# Reading a nanobody interface on TOM20

The nanobody covers a mostly helical, largely hydrophobic surface, with some charged side chains, on the mitochondrial import receptor subunit TOM20 from Pezizomycotina. All structures and binding effects here are computed, not measured.

Target: MERAVKEEAEAQGAMQREVIKKVVQQAKDEGFPTDLEDKESYFMSQVAQGEALTGEDPIEAALCFYKALKVYPQPKDLISIYDKTVPKEVLEILAEMVALDAGLKLGTFTGEGAPAESHGVE

Starting nanobody: QVQLVESGGGLVQAGGSLRLSCAASRRDIELYAMAWFRQAPGKEREFVAKILPDGIFTTYGDSVKGRFTISRDNAEYLVYLQMDSLKPEDTAVYYCAAIEILRATNSAEEYDYWGQGTQVTVSS

Co-folded model of the target and the binder:
């Protein structure tokens, strides 16, 4: 019985990680705005949507916050803000999304890549 | 709770410049979008400008775009509005306002914290 419960929890966790991987890849395929004014509009839209989804759909809420993070000028500062303002359940999912994205380790979204950061996997 | 105090208003000739300042009392100002609104006599409060904690993401109302510049200094808890090429139509009481970044908006009704306002009068 305890082994069966552990196996179900492991399967559920693996399934969730696959959903997270899929939606992050779909977001990357959609692309992100590159113009500064479009980035701001996009940022505001995504954080508003993410806030509205918090408590309703944690994966979709986290995805919105991930998308907003992709266009924010100082993503490390935004992560600090999220840590203070976003519920823990959503933050844990967001952390998984960030770990899947090497681009967030670049520090900016001006279209220039940068080497490894202290966050996530390289 | 955020307390906001505006300063720098006054009388200026058309074509002139003024810089408004807004001082915030809280150390966590970096969690807030900061905005300027204005209200002319007999009119509703109008969105002027907004700046996010990064200091880079800014939004301007159509009537002031290209003439006004918003900026912030989080270390000193200050927000500025540089107003250039002033017109008599810019005459209003200017208010500083703050809202948590995740709820940031151009709509006055959503803002939680407001200053008392500073009068700007532009003479022709």
């Amino acid at each position: 019985m305890e082994r069966a419960v552990k196996e179900e929890a492991e399967a559920q966790g693996a399934m969730q990680r696959e959903v997270i991987k899929k939606v992050v890849q779909q977001a990357k395929d959609e692309g992100f705005p590159t113009d500064l004014e479009d980035k701001e509009s996009y940022f505001m839209s995504q954080v508003a949507q993410g806030e509205a989804l918090t408590g309703e759909d944690p994966i979709e809420a986290a995805l919105c916050f991930y998308k907003a993070l992709k266009v924010y000028p100082q993503p490390k500062d935004l992560i600090s803000i999220y840590d203070k303002t976003v519920p823990k359940e959503v933050l844990e999912i967001l952390a998984e999304m960030v770990a899947l994205d090497a681009g967030l380790k670049l520090g900016t979204f001006t279209g220039e890549g940068a080497p490894a950061e202290s966050h996530g996997v390289e | 709770q955020v307390q906001l105090v505006e300063s720098g208003g006054g009388l200026v000739q058309a074509g002139g410049s003024l810089r408004l300042s807004c001082a915030a009392s809280r150390r966590d100002i970096e969690l807030y979008a900061m905005a300027w609104f204005r209200q002319a006599p007999g009119k509703e409060r109008e969105f002027v400008a907004k700046i996010l904690p990064d200091g880079i993401f800014t939004t301007y109302g159509d009537s002031v775009k290209g003439r006004f510049t918003i900026s912030r200094d989080n270390a000193e808890y200050l927000v500025y509005l540089q107003m250039d090429s002033l017109k008599p139509e810019d005459t209003a009481v200017y208010y500083c306002a703050a809202i948590e970044i995740l709820r940031a908006t151009n709509s006055a009704e959503e803002y939680d914290y407001w200053g008392q306002g500073t009068q700007v009068t532009v003479s022709s």

Numbering is sequential along each chain, not by antibody convention. Every mutation is in the nanobody, and each mutant is built on and compared with the incumbent, the best design so far.

## Mutant 1

Problem: Would I regret ordering glutamate in place of Asp54 and methionine in place of Arg103?

Solution: Probably; predicted binding is far worse, with no reliable pose. In the incumbent, CDR2's Asp54 makes a backbone hydrogen bond with target Tyr72, and CDR3's Arg103 rests against target Glu51. Extra length at 54 or lost charge at 103 could be responsible.

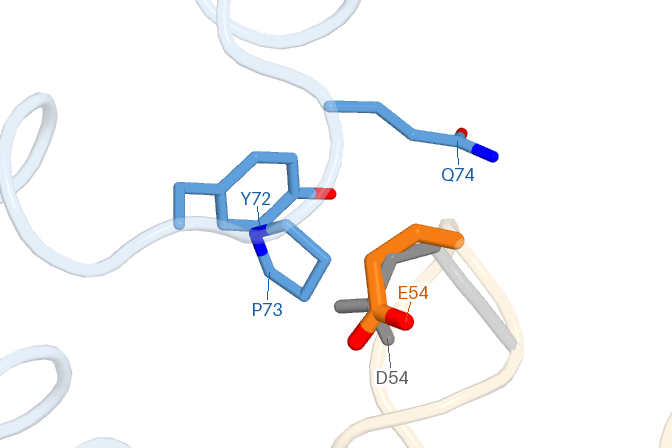
Glutamate in place of Asp54 near target Tyr72 and Pro73, with the old side chain gray, the new orange and the target blue. In every panel, a dashed line is a polar contact in that particular model; the text goes by what most predictions agree on, which may be fewer bonds.

## Mutant 2

Problem: Predict target engagement with tryptophan in place of Glu30 and Ile101, tyrosine in place of Leu31 and isoleucine in place of Thr58.

Solution: Probably much weaker; docking is uncertain. CDR1's Leu31 and CDR3's Ile101 normally share target Ile81, where large rings may not fit.

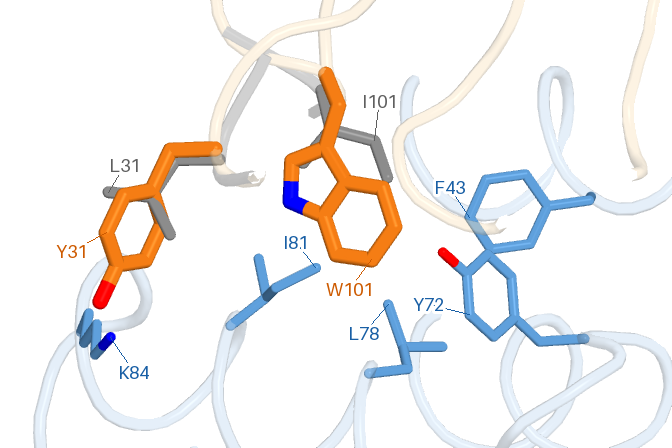
Trp101 and Tyr31 overlaid on the incumbent's pose, near target Phe43 and Ile81.

## Mutant 3

Problem: Will the target be bound less tightly with isoleucine in place of Leu31 and Leu102?

Solution: Yes, in the prediction. Ile31 adds target Thr85, and Ile102 trades target Val47 for Glu51, Phe65 and Tyr82. However, framework Lys65 loses its salt bridge to target Glu37, perhaps outweighing the new contacts.

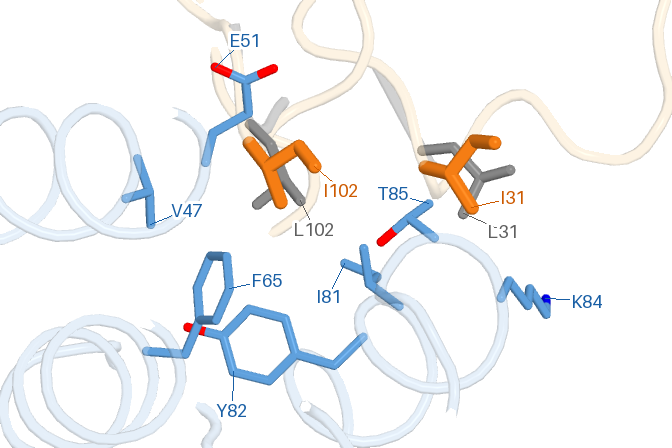
Ile31 and Ile102 near target Val47, Phe65 and Ile81.

## Mutant 4

Problem: Would I regret isoleucine in place of Leu52, serine in place of Asp54, asparagine in place of Thr58 and histidine in place of Thr59?

Solution: Probably; predicted binding falls sharply, and no pose is dependable. These CDR2 mutations may disturb Leu52's fit against target Phe43 and Met44, or Thr59's hydrogen bond to target Glu40.

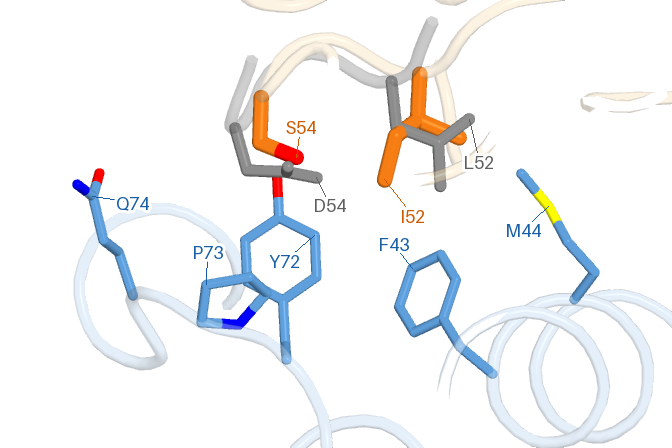
Ile52 and Ser54 near target Phe43, Met44 and Tyr72.

## Mutant 5

Problem: Predict engagement with glycine in place of Leu52, leucine in place of Pro53, tyrosine in place of Ile56 and methionine in place of Leu102.

Solution: Probably much weaker, with placement unresolved. Gaining glycine and losing proline could loosen CDR2, while tyrosine may crowd Ile56's spot against target Leu36 and Pro73.

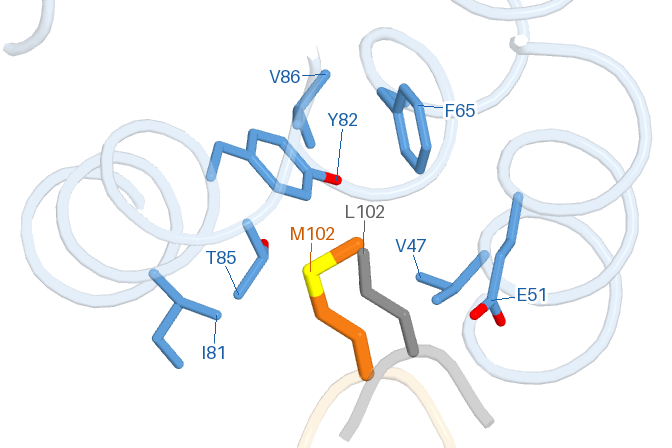
Met102 near target Val47, Phe65 and Tyr82.

## Mutant 6

Problem: Will binding loosen with arginine in place of Leu31 and leucine in place of Ile56?

Solution: Yes, it is predicted to. Leu31 lies against target Ile81 and Lys84, but Arg31 only grazes Ile81 and Thr85, possibly repelled by the lysine. Leu56 keeps target Pro73 but loses Leu36.

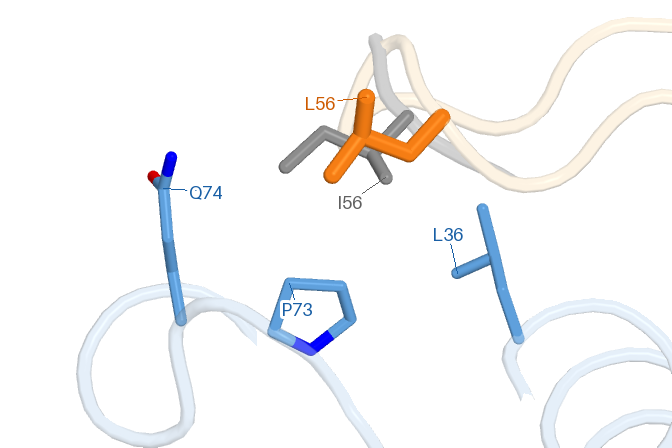
Leu56 near target Leu36 and Pro73.

## Mutant 7

Problem: Would I regret tyrosine in place of Glu30 and Asp54, isoleucine in place of Leu102 and lysine in place of Arg103?

Solution: Probably; modelled binding is far worse, and the pose is uncertain. Bulky rings replace acids beside target Lys84 and Tyr72, perhaps costing both attraction and fit.

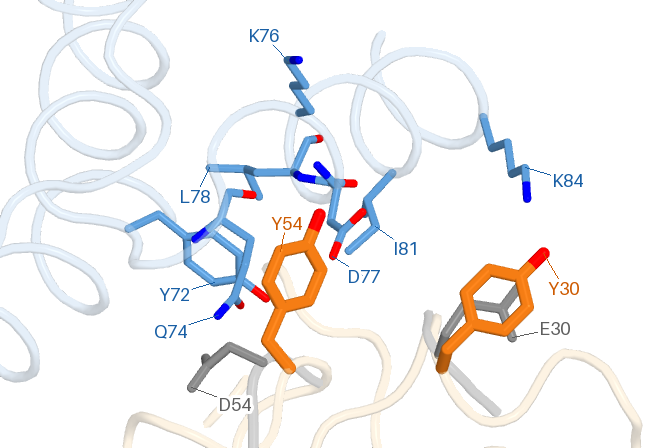
Tyr30 and Tyr54 overlaid on the incumbent's pose, near target Tyr72 and Lys84.

## Mutant 8

Problem: Predict engagement with leucine in place of Asp54 and phenylalanine in place of Leu102.

Solution: Probably much weaker, without a trustworthy pose. Leucine removes a polar group beside the target's Tyr72 loop, and phenylalanine adds bulk near target Val47. This mutant cannot separate their effects.

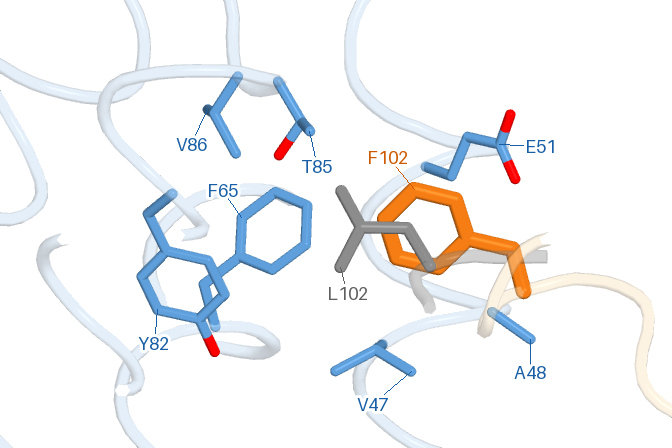
Phe102 near target Val47, Phe65 and Tyr82.

## Mutant 9

Problem: Will binding loosen with aspartate in place of Glu30, proline in place of Gly55, serine in place of Thr58 and leucine in place of Ile101?

Solution: No, it is predicted to tighten, and this becomes the incumbent. Ser58 makes a backbone hydrogen bond with target Glu40, which Thr58 only brushes. Leu101 retains target Phe43 and Ile81, while Asp30 grazes Ile81. Pro55 makes no lasting contact but may stiffen CDR2. No single mutation can claim the credit.

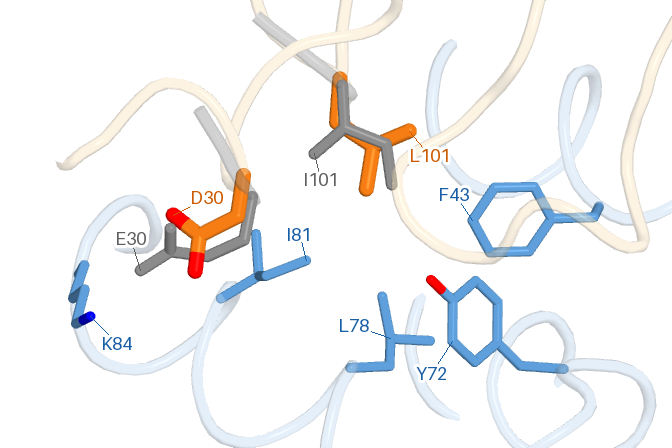
Leu101 and Asp30 near target Phe43, Ile81 and Lys84.

## Mutant 10

Problem: Would I regret valine in place of Ile56 and phenylalanine in place of Leu102?

Solution: No, predicted binding improves, and both mutations carry forward. The incumbent's Leu102 touches target Val47, Phe65 and Tyr82; the broader ring also reaches Glu51, Thr85 and Val86, plausibly filling a hydrophobic pocket. Val56 keeps target Leu36 and Pro73, and Asp30 gains a salt bridge to target Lys84. Mutant 8 also has Phe102, so its setback may reflect Leu54 or the earlier background.

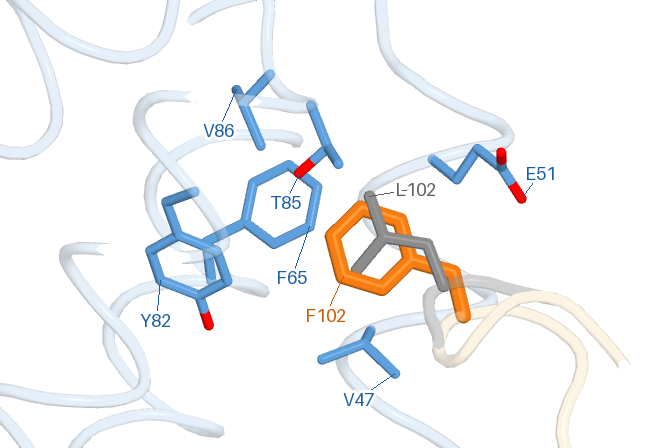
Phe102 near target Val47, Phe65, Tyr82 and Val86.

## Mutant 11

Problem: Predict engagement with valine in place of Pro53 and tyrosine in place of Phe102.

Solution: Probably much weaker. Tyr102 hydrogen-bonds to target Thr85 but loses Phe65 and Val86, suggesting that its hydroxyl suits the pocket poorly. Val53 still touches target Ile81, though it lacks proline's rigidity.

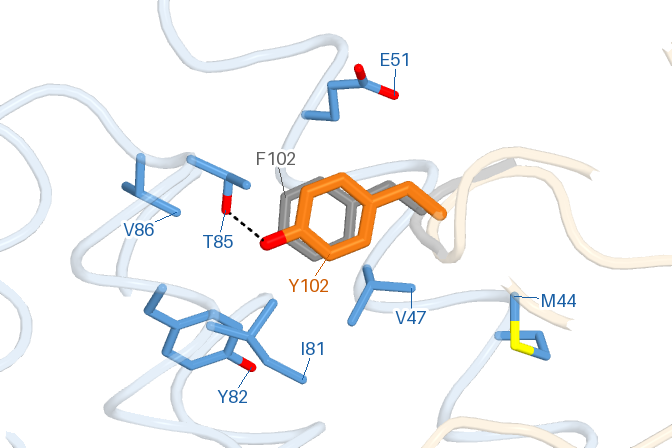
Tyr102 near target Val47, Tyr82 and Thr85.

## Mutant 12

Problem: Will binding loosen with threonine in place of Ser58, isoleucine in place of Leu101, leucine in place of Phe102 and arginine in place of Ser107?

Solution: Yes, greatly, the prediction says. Leu102 gives up target Glu51, Thr85 and Val86. Asp30's salt bridge and Val56's contact with target Leu36 also vanish. Contacts at 58 and 101 persist and Arg107 makes no steady ones, so an underfilled pocket is a plausible contributor.

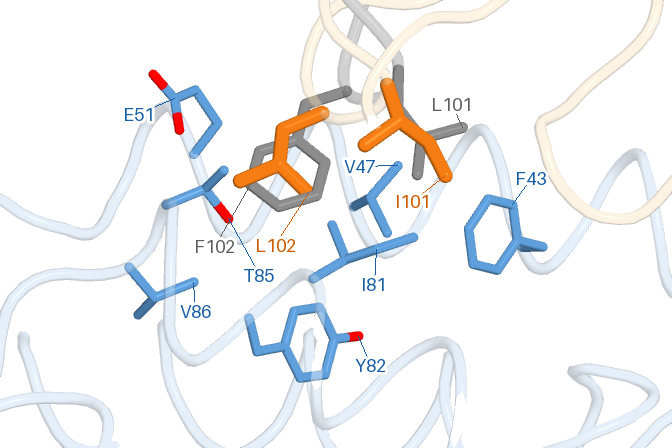
Leu102 and Ile101 near target Phe43, Val47 and Ile81.

## Mutant 13

Problem: Would I regret isoleucine in place of Pro53 and serine in place of Thr105?

Solution: Probably; predicted binding is far worse. Ile53 keeps target Ile81, and position 105 stays off the interface. Yet Leu101 loses target Phe43 and Phe102 loses target Thr85, suggesting shifted loops. Asp54 no longer sits near like-charged target Asp77, but this apparently does not compensate.

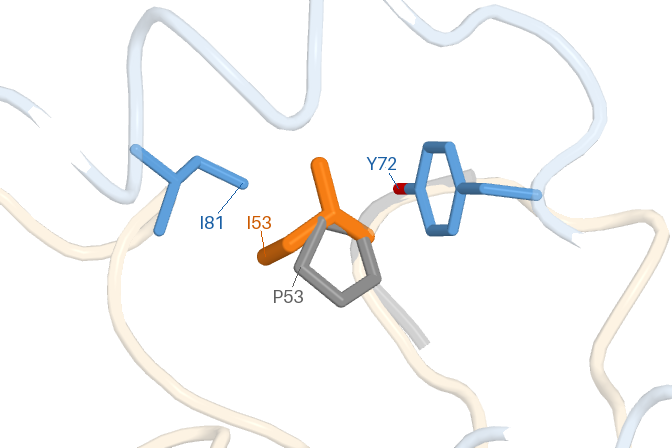
Ile53 near target Tyr72 and Ile81.

## Mutant 14

Problem: Predict engagement with serine in place of Asp30 and aspartate in place of Leu101.

Solution: Probably much weaker, with no convincing pose. Serine cannot form a salt bridge with target Lys84, and burying a charge against target Phe43 and Ile81 is likely costly.

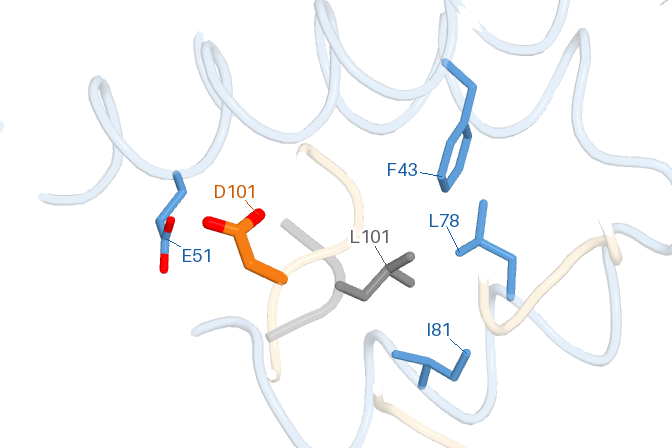
Asp101 overlaid on the incumbent's pose, near target Phe43 and Ile81.

## Mutant 15

Problem: Will binding loosen with proline in place of Leu31 and Ser58, arginine in place of Lys50 and threonine in place of Val56?

Solution: Yes, a large loss is predicted, and docking is unreliable. The incumbent's Lys50 and Ser58 both hold target Glu40, through a salt bridge and a backbone hydrogen bond. Prolines may distort the loops, while threonine brings polarity to target Leu36.

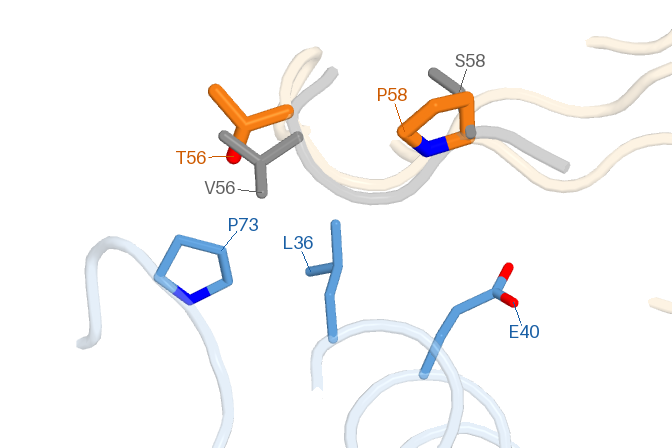
Thr56 and Pro58 near target Leu36, Glu40 and Pro73.

## Mutant 16

Problem: Would I regret phenylalanine in place of Leu52, leucine in place of Phe57, glutamate in place of Ser58 and lysine in place of Thr59?

Solution: Probably; computed binding drops steeply, leaving the pose unresolved. Phe57 spans target Leu36, Lys39, Glu40, Phe43, Tyr72 and Pro73, a surface leucine may not cover. Glu58 could also repel target Glu40.

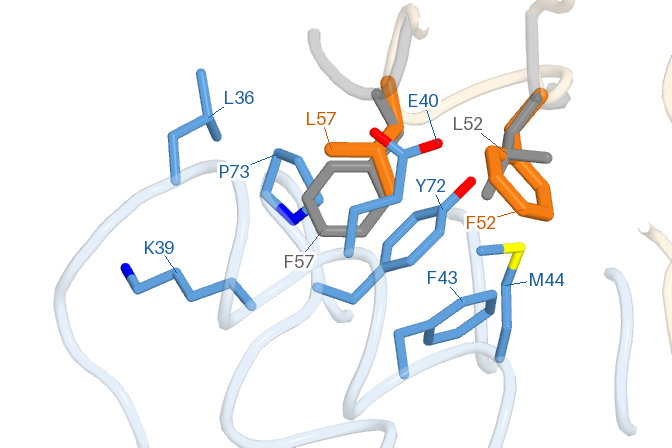
Leu57 and Phe52 overlaid on the incumbent's pose, near target Leu36, Phe43 and Tyr72.

## Mutant 17

Problem: Predict engagement with tyrosine in place of Asp54, isoleucine in place of Phe57, alanine in place of Ser58 and asparagine in place of Arg103.

Solution: Probably much weaker, with no credible placement. Arg103 only skims target Glu51 in the incumbent, so losing Phe57's ring or crowding the target's Tyr72 loop seems the likelier cause.

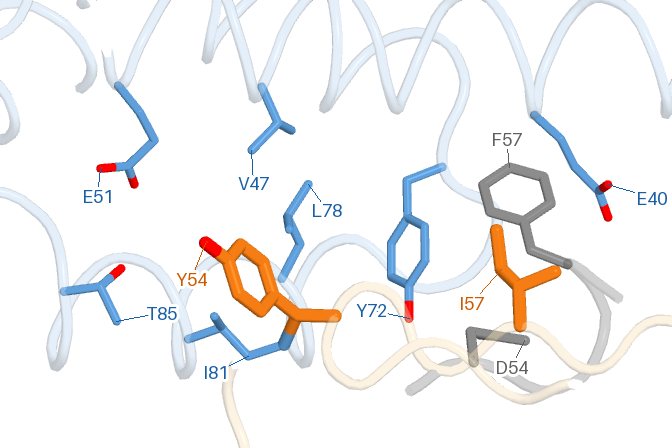
Ile57 and Tyr54 with target Glu40, Tyr72 and Ile81.

## What this target wants

The best design is mutant 10, which includes mutant 9's mutations. Its modelled interface is confident, and its predicted binding is far better than the starting nanobody's.

Final nanobody: QVQLVESGGGLVQAGGSLRLSCAASRRDIDLYAMAWFRQAPGKEREFVAKILPDPVFSTYGDSVKGRFTISRDNAEYLVYLQMDSLKPEDTAVYYCAAIELFRATNSAEEYDYWGQGTQVTVSS

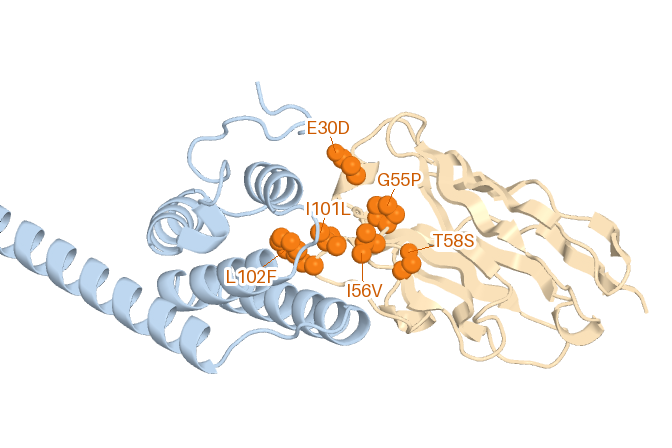
The final complex, with the target pale blue, the nanobody pale orange and mutated side chains as orange spheres.

The predictions favor two phenylalanine anchors: Phe57 between the target's Phe43 helix and Tyr72 loop, and Phe102 among target Val47, Phe65, Tyr82 and Val86. Aliphatic side chains at nanobody positions 31, 52, 56 and 101 cover target Ile81, Phe43 and Leu36.

They also favor compact Asp54 beside target Tyr72, Asp30 facing target Lys84, and Lys50, Ser58 and Thr59 around target Glu40. Prolines at 53 and 55 may steady CDR2.

They disfavor charge or large rings at 31 and 101, tyrosine at 102, and replacing Pro53, Asp54 or Phe57. Because every mutant combines mutations, these preferences remain inferences.